User: The target is the PAZ domain of human Piwi-like protein 2: CVLDVMHAIYQQNKEHFQDECTKLLVGNIVITRYNNRTYRIDDVDWNKTPKDSFTMSDGKEITFLEYYSKNYGITVKEEDQPLLIHRPSERQDNHGMLLKGEILLLPELSFMTG
The starting antibody Fv is: VH: QVQLQESGPGLVKPSETLSLTCTVSGFSDSKYSSHWVRQAPGKGLEWLGVIDPLGQTNYNTPFTSRLTISVDTSKNQFSLKLSSVTAADTAVYYCARNDGNVLDHWGQGTLVTVSS VL: EIVLTQSPDFQSVTPKEKVTITCRASQSVGNDLHWYQQKPDQSPKLLIKHASESVSGIPSRFSGSGSGTDFTLTINSLEAEDAATYYCQQSYMNPYTFGQGTKLEIK

Backbone model:
């Protein structure tokens, strides 16, 4: 998984860890097996972890830990990992709607394609 | 205990839109995903799709162009719309709720017949 | 998509006998394989989750085994009320898929 790649980078270059992760990961495609989707990695959020919350469609909050447990039966093991950012293209869909927003992914649950 | 119940018209004309609602009662929790499954008479079970707490949907491949799943959290309801129906869409439709990655709560099912 | 193939499609069984139903997945699903019972005009009822985990309220004569691609549901000492159709289902990845079903009848 992507988290294993990050651990390897850390062991090789602690001083430039974040920069080397960004260089290696940004622009690559990952797959999340639990929902069978692919995402391009556009950035890394070094200030968020799975212990952080996000806003659900009803306006209430849920942590990433609880989200994966309740919806996929996945217990996240590394609670302090940083999050991957996917930024969908700002393009109109077939109905003229602008598609915006960031999707945050867990390195532990993301797998490099290719 | 969470309970689910499907509702909607039992008869739909060909080429029209099939529209169903699932009402969730008991412990209501927006933190779980909501699923739809159907079963044609005398046939097996077919998963249609899911909507998660982010509002993100996943639809089974044959239905990607015709299926919309949505949620109304103020009413503790989620719904299914299947457009351009044919006789092949005649089935019992079930709503279901997951716990983890297991579908452990199912509605009673409602038969929808597509006929002139 | 992951295809689940059950065997047999149909079985007529004498009460008190042991019944075995198999489910084969077209690729590994780990232990994300679940078993359901469906009686006529009823919704599916969860029997076994995650290949072998028991479910509250389900008689102990129902057990599951297997991992990866090959799974088995076992009914020890079949009872008349067990006449039903049985389905395996995977939730390893979307789309969720079901086996074609195994119908059990009582002789």
Where do they meet?

Model: The heavy chain (HC) covers the target's helical residues Y67, K70, N71 and Y72, the neighboring F54 to D58 stretch, and R37. The light chain (LC) reaches target R33, N35 and N36. Numbering is sequential along each chain, and residues without an HC or LC label belong to the target. All structures and changes in binding here come from computation, not measurement.

User: What does HC G100->D do?

Model: HC G100, in CDR-H3, makes a backbone-to-backbone hydrogen bond with K70. The substitution is expected to hurt badly. No reliable pose emerges, so it is only an inference that this close backbone approach leaves little room for a side chain. The starting design remains the baseline.

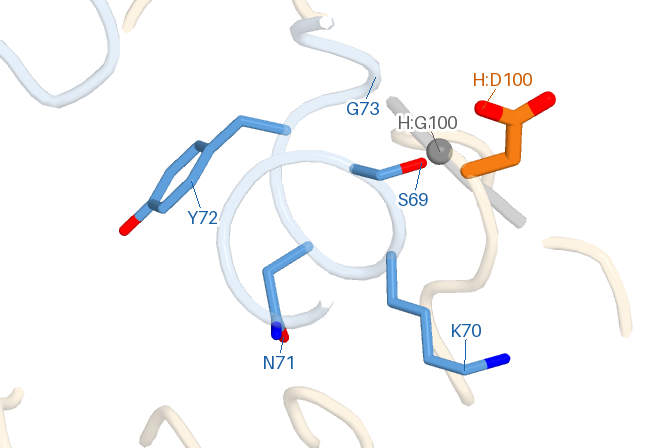
HC G100->D near target S69 to G73, with the old side chain in gray, the new one in orange and target residues in blue. Here and below, any dashes link polar atoms that lie close in one sampled model; the text counts only contacts that most of the models share.

User: And LC M93->G?

Model: LC M93, in CDR-L3, only grazes R33 and Y34. The variant ranks about the same and is not kept. Glycine still brushes R33, and the methionine side chain apparently contributes little.

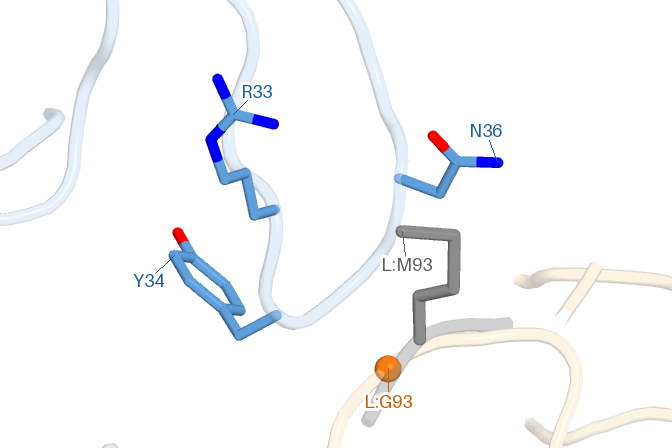
LC M93->G beside target R33, Y34 and N36.

User: What about HC Y32->E?

Model: This CDR-H1 tyrosine lies against K70 and hydrogen-bonds to it. Predicted binding is essentially unchanged, and the baseline stands. Glutamate merely skims N71, but new backbone hydrogen bonds from HC L54 and HC G55 to S57 may offset the loss.

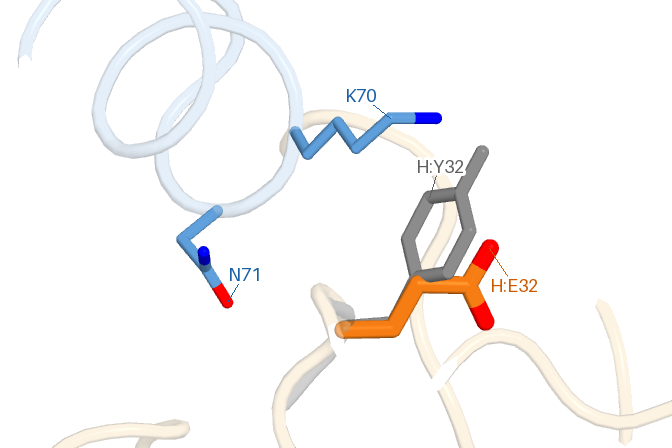
HC Y32->E with target K70 and N71.

User: How does HC P53->Y fare?

Model: HC P53, in CDR-H2, nestles against M56, Y67 and N71, with its backbone bonded to S57. The calculation strongly disfavors tyrosine. The complex cannot be placed with confidence, perhaps because the aromatic ring is too large for this enclosed spot.

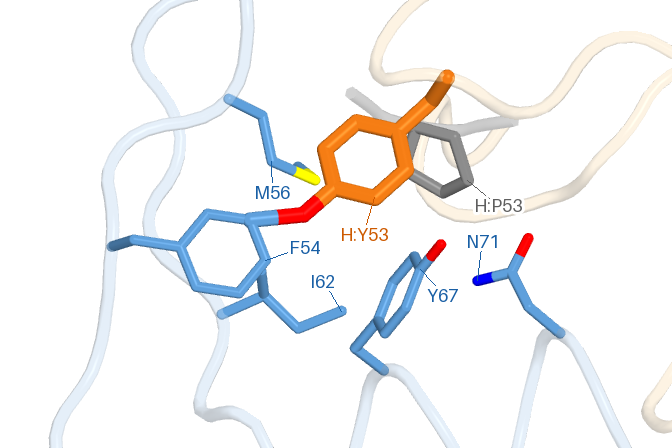
HC P53->Y among target F54, M56, I62, Y67 and N71.

User: And HC S33->T?

Model: HC S33, in CDR-H1, hydrogen-bonds to N71 through both backbone and side chain. Threonine ranks lower. Both bonds disappear even though the hydroxyl is retained, which suggests that the added methyl group spoils the fit.

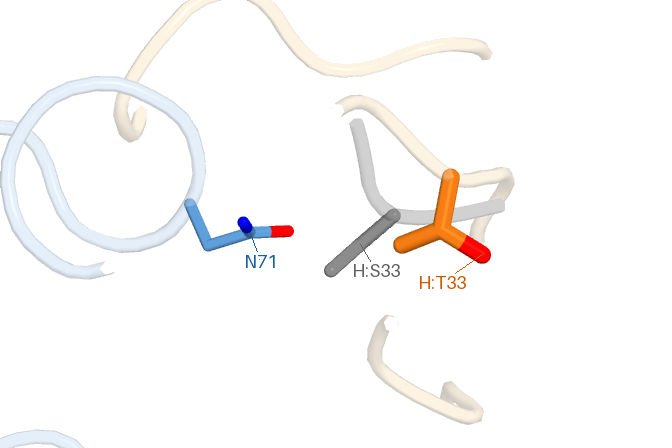
HC S33->T next to target N71.

User: What happens with HC N98->D?

Model: HC N98, in CDR-H3, hydrogen-bonds to the backbone of K70. This variant is expected to be a much weaker binder, and it has no dependable pose. An amide can donate a hydrogen bond to a backbone carbonyl, whereas a carboxylate cannot and may be repelled.

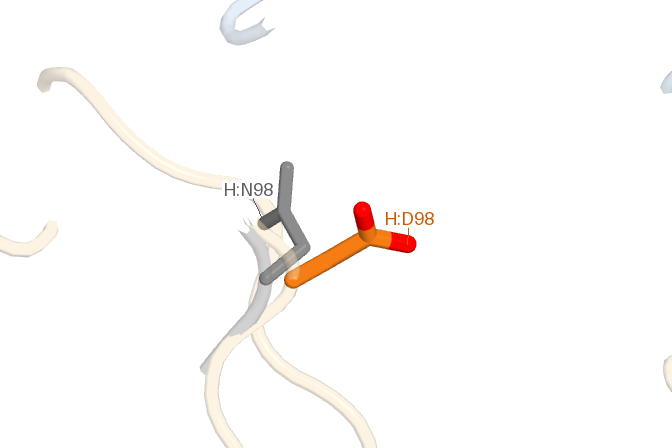
HC N98->D, with the old binder laid onto the new pose and no target residue close enough to draw.

User: And LC M93->H?

Model: The methionine sits at the fringe of R33 and Y34. The calculation is indifferent to histidine, so the baseline holds. The ring makes only glancing contact with those residues and N36, again suggesting a peripheral position.

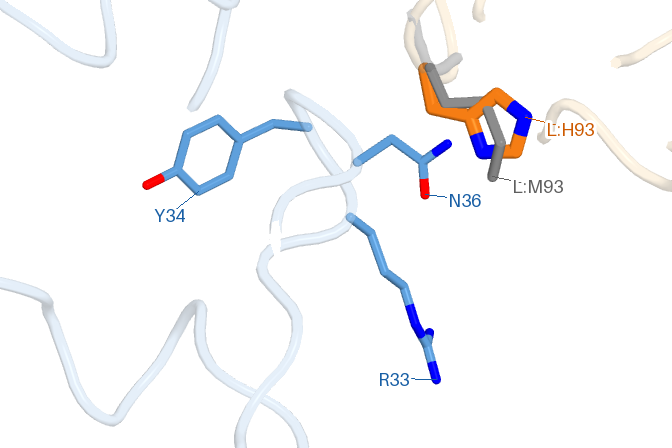
LC M93->H beside target R33, Y34 and N36.

User: What does HC P53->A do?

Model: It removes the proline that touches M56, Y67 and N71 and bonds to S57. This is expected to help, and it becomes the baseline. Alanine rests on Y67, and its backbone now bonds to N71 instead of S57. HC D52 gains a hydrogen bond to Y72, although HC N98 loses its bond to K70. A smaller residue may let the loop settle against the helix, and alanine also has the backbone NH that proline lacks.

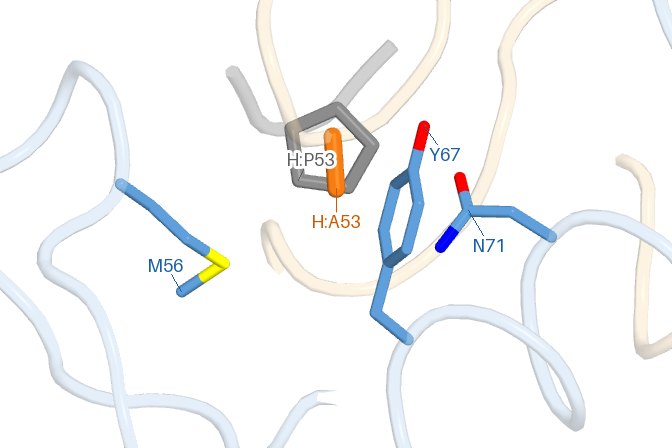
HC P53->A with target M56, Y67 and N71.

User: From there, what about HC K31->S?

Model: HC K31, in CDR-H1, stretches across M56, I62, E66 and K70, forming a salt bridge with E66 and a backbone bond to N71. Serine ranks slightly higher and joins the baseline. It keeps the M56 contact and N71 bond, and hydrogen-bonds to K70 while HC Y32 stops doing so. Removing a flexible, positive side chain beside K70 may just outweigh the lost salt bridge.

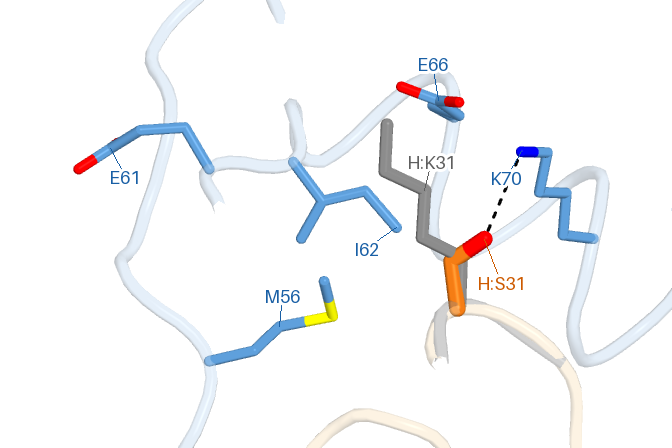
HC K31->S among target M56, E61, I62, E66 and K70.

User: How does the trial of HC A53->H go?

Model: The alanine contacts Y67 and bonds to N71. Histidine is expected to hurt greatly. It restores proline's contacts with M56 and S57, but the salt bridge from HC D29 to K70 is lost, as are the hydrogen bonds from HC S30 to D58 and HC S31 to K70. Bulk here probably pushes CDR-H1 off its partners.

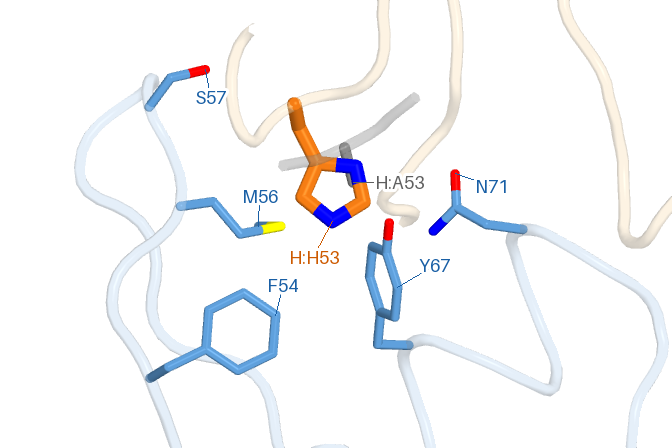
HC A53->H among target F54, M56, S57, Y67 and N71.

User: What does HC Y32->E do on this baseline?

Model: The tyrosine now leans on K70 without a hydrogen bond. This time glutamate ranks lower. It only brushes N71, while HC S31 loses its bond to K70 and HC S33 its backbone bond to N71. The ring may now be needed to support its neighbors, so a substitution that is neutral in one background can be costly in another.

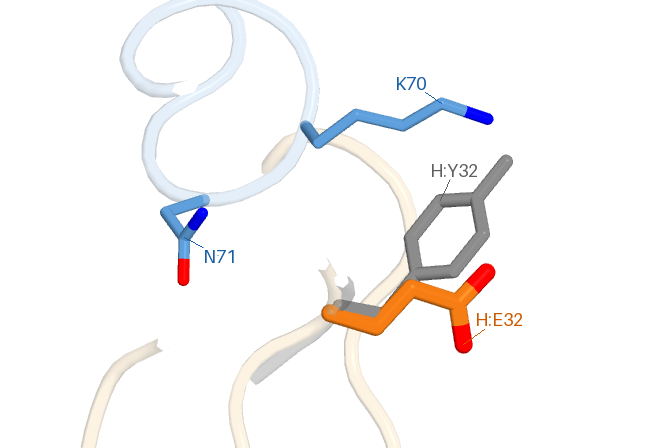
HC Y32->E near target K70 and N71.

User: And HC S31->Q?

Model: The serine touches M56 and bonds to K70 and N71. Glutamine is slightly disfavored by the calculation. It preserves those contacts and reaches I62, but HC D29 loses its salt bridge, possibly because the longer side chain crowds K70.

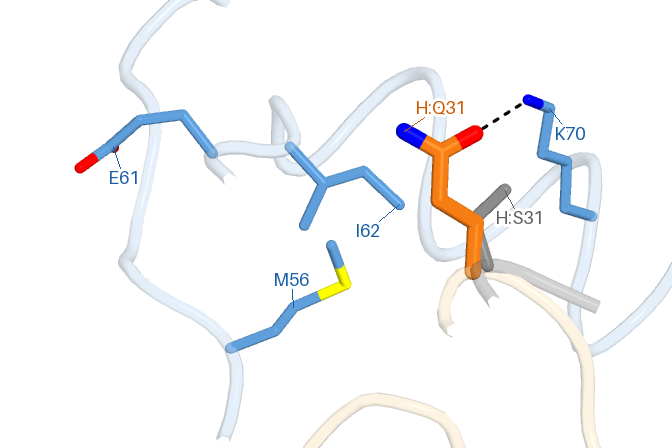
HC S31->Q with target M56, E61, I62 and K70.

User: What about HC S31->Y?

Model: Replacing that same serine, with its M56, K70 and N71 contacts, is expected to give a weaker binder. Tyrosine spreads over M56, K60, I62 and K70 and bonds to the backbone of E61, but makes no hydrogen bond to K70. A compact polar fit seems to matter more here than broad coverage.

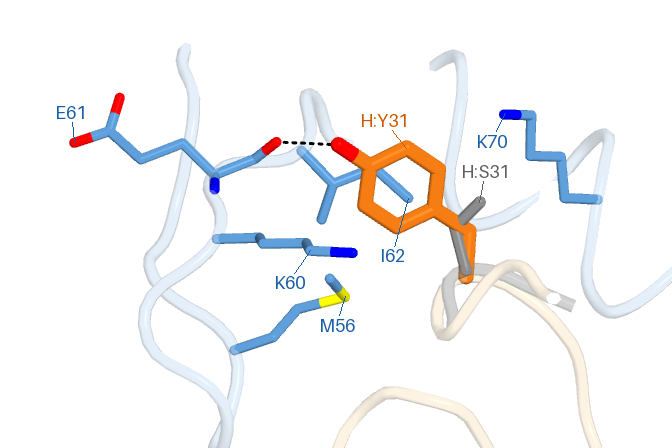
HC S31->Y among target M56, K60, E61, I62 and K70.

User: How does HC G100->W do?

Model: The glycine's contact is its backbone bond to K70. Tryptophan ranks far lower. That bond survives and the ring lies on S69 and K70, but HC S33 loses its side-chain bond to N71 and framework residue HC T73 leaves D58. Accommodating the ring probably shifts the antibody.

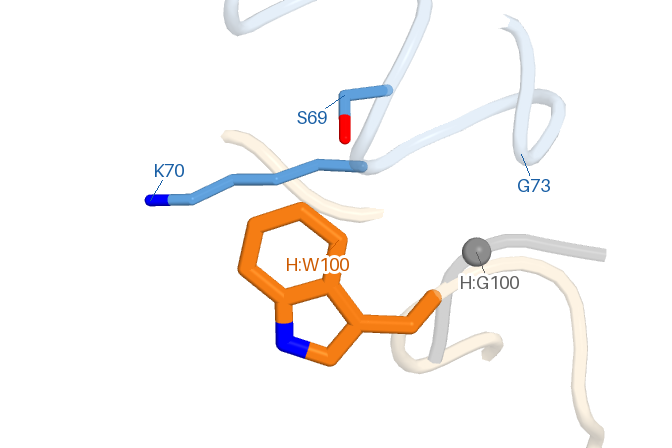
HC G100->W beside target S69, K70 and G73.

User: And HC G100->K?

Model: Again the starting point is glycine, bonded backbone to backbone with K70. Lysine is heavily disfavored by the calculation. It adds a backbone bond to N71 and touches G73, yet HC S31 loses its M56 contact and its bonds to K70 and N71. Local gains appear to come at the expense of CDR-H1.

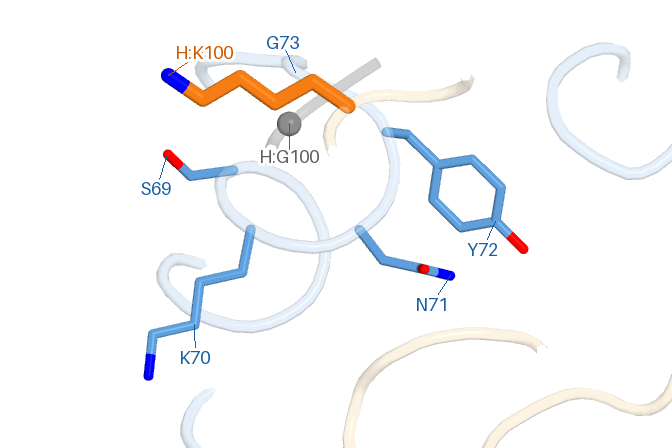
HC G100->K near target S69 to G73.

User: What does HC N101->L do?

Model: In the baseline, this CDR-H3 asparagine sits against Y72 and G73. Leucine is expected to hurt. It retains only Y72, while HC T73 parts from D58 and LC N94 from N35. A polar side chain may suit the end of the helix better, though gains elsewhere leave the cause unclear.

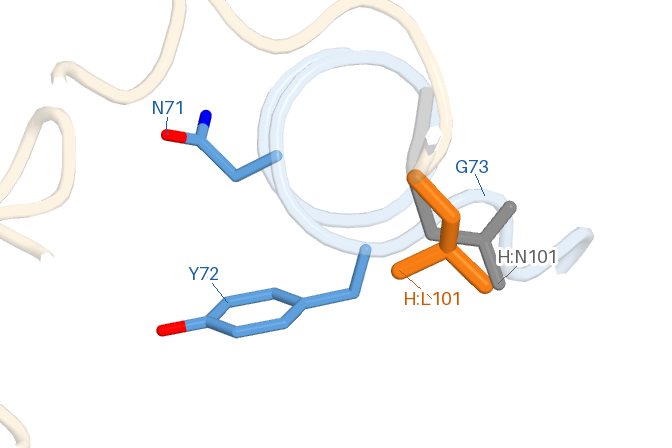
HC N101->L with target N71, Y72 and G73.

User: What about HC G100->D on the present baseline?

Model: The glycine still pairs with the backbone of K70. The aspartate variant is expected to be a weaker binder. It keeps that bond, but HC S33 loses its side-chain bond to N71 and HC N101 slips off G73. Since acidic, basic and aromatic replacements all rank lower, glycine's small size or backbone freedom is probably what counts.

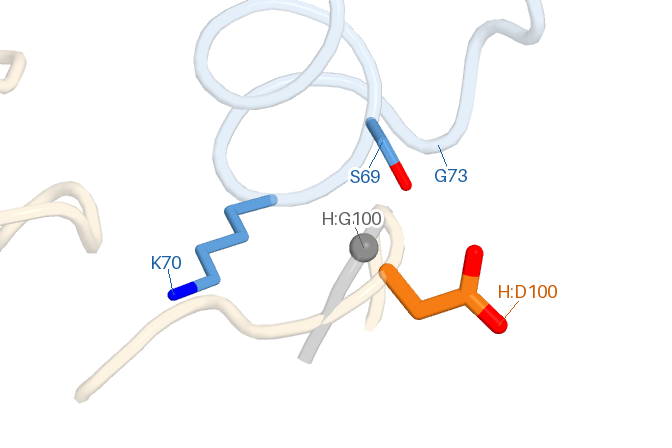
HC G100->D beside target S69, K70 and G73.

User: And HC Q56->K?

Model: HC Q56, in CDR-H2, hydrogen-bonds to Y39 in the baseline. The calculation disfavors lysine. It loses that bond and hovers loosely near Y39, Y67, H95, L98 and I103, largely nonpolar surroundings that may offer a charge little in return.

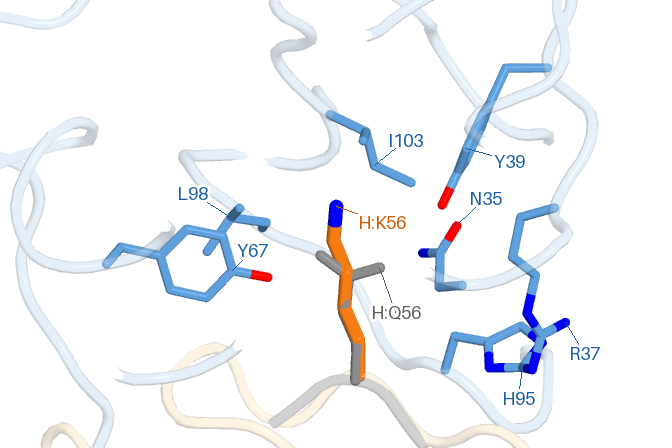
HC Q56->K among target R37, Y39, Y67, H95, L98 and I103.

User: How does HC S30->N fare?

Model: HC S30, in CDR-H1, hydrogen-bonds to D58. Asparagine is expected to help slightly and is carried forward. It keeps the bond and also rests against D58, so its extra reach probably gives a snugger fit without disturbing its neighbors.

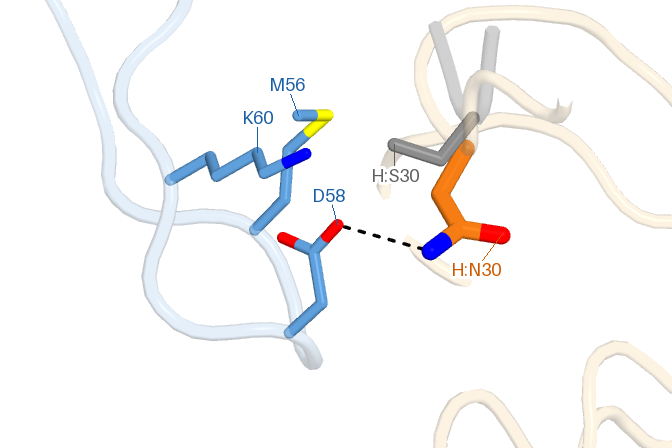
HC S30->N with target M56, D58 and K60.

User: Which design ranks highest overall?

Model: The one carrying HC S30->N + HC K31->S + HC P53->A. It is expected to be a much stronger binder than the start, with moderate confidence in its predicted interface.
Its sequence is: VH: QVQLQESGPGLVKPSETLSLTCTVSGFSDNSYSSHWVRQAPGKGLEWLGVIDALGQTNYNTPFTSRLTISVDTSKNQFSLKLSSVTAADTAVYYCARNDGNVLDHWGQGTLVTVSS VL: EIVLTQSPDFQSVTPKEKVTITCRASQSVGNDLHWYQQKPDQSPKLLIKHASESVSGIPSRFSGSGSGTDFTLTINSLEAEDAATYYCQQSYMNPYTFGQGTKLEIK

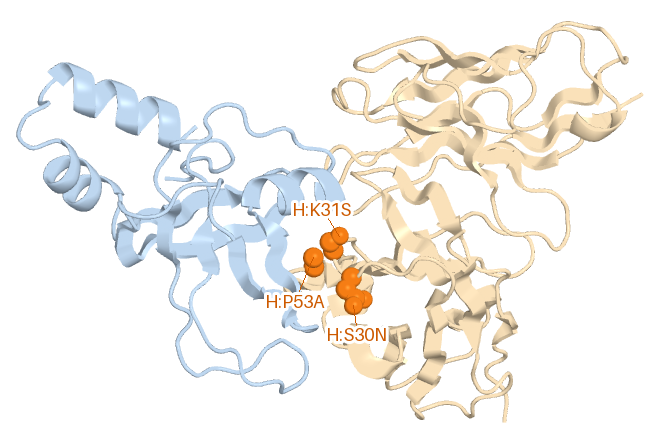
The whole final complex, with the target in pale blue, the binder in pale orange and the side chains that differ from the start as orange spheres.

User: So what does this target want from a binder?

Model: The predictions favor a close, polar fit around K70 and N71. K70 takes a salt bridge from HC D29, hydrogen bonds from HC S31 and the HC G100 backbone, and packing from the HC Y32 ring. N71 bonds to HC S31, HC S33, HC A53 and HC N98. Around that core, HC D52 bonds to Y67 and Y72, nonpolar HC L54 covers F54 and Y67, and LC N94 meets N35 and N36.

Small residues are favored where the loops approach the helix: serine at HC 31 and HC 33, alanine at HC 53 and glycine at HC 100. Neutral amides are favored at HC 30, HC 56, HC 98 and HC 101, while LC 93 seems to matter little. The predictions argue against aromatic rings at HC 53, any tested side chain at HC 100, and a negative charge at HC 98 or, in the improved background, HC 32. Extra contacts generally do not pay when they disturb the bonds to K70 and N71.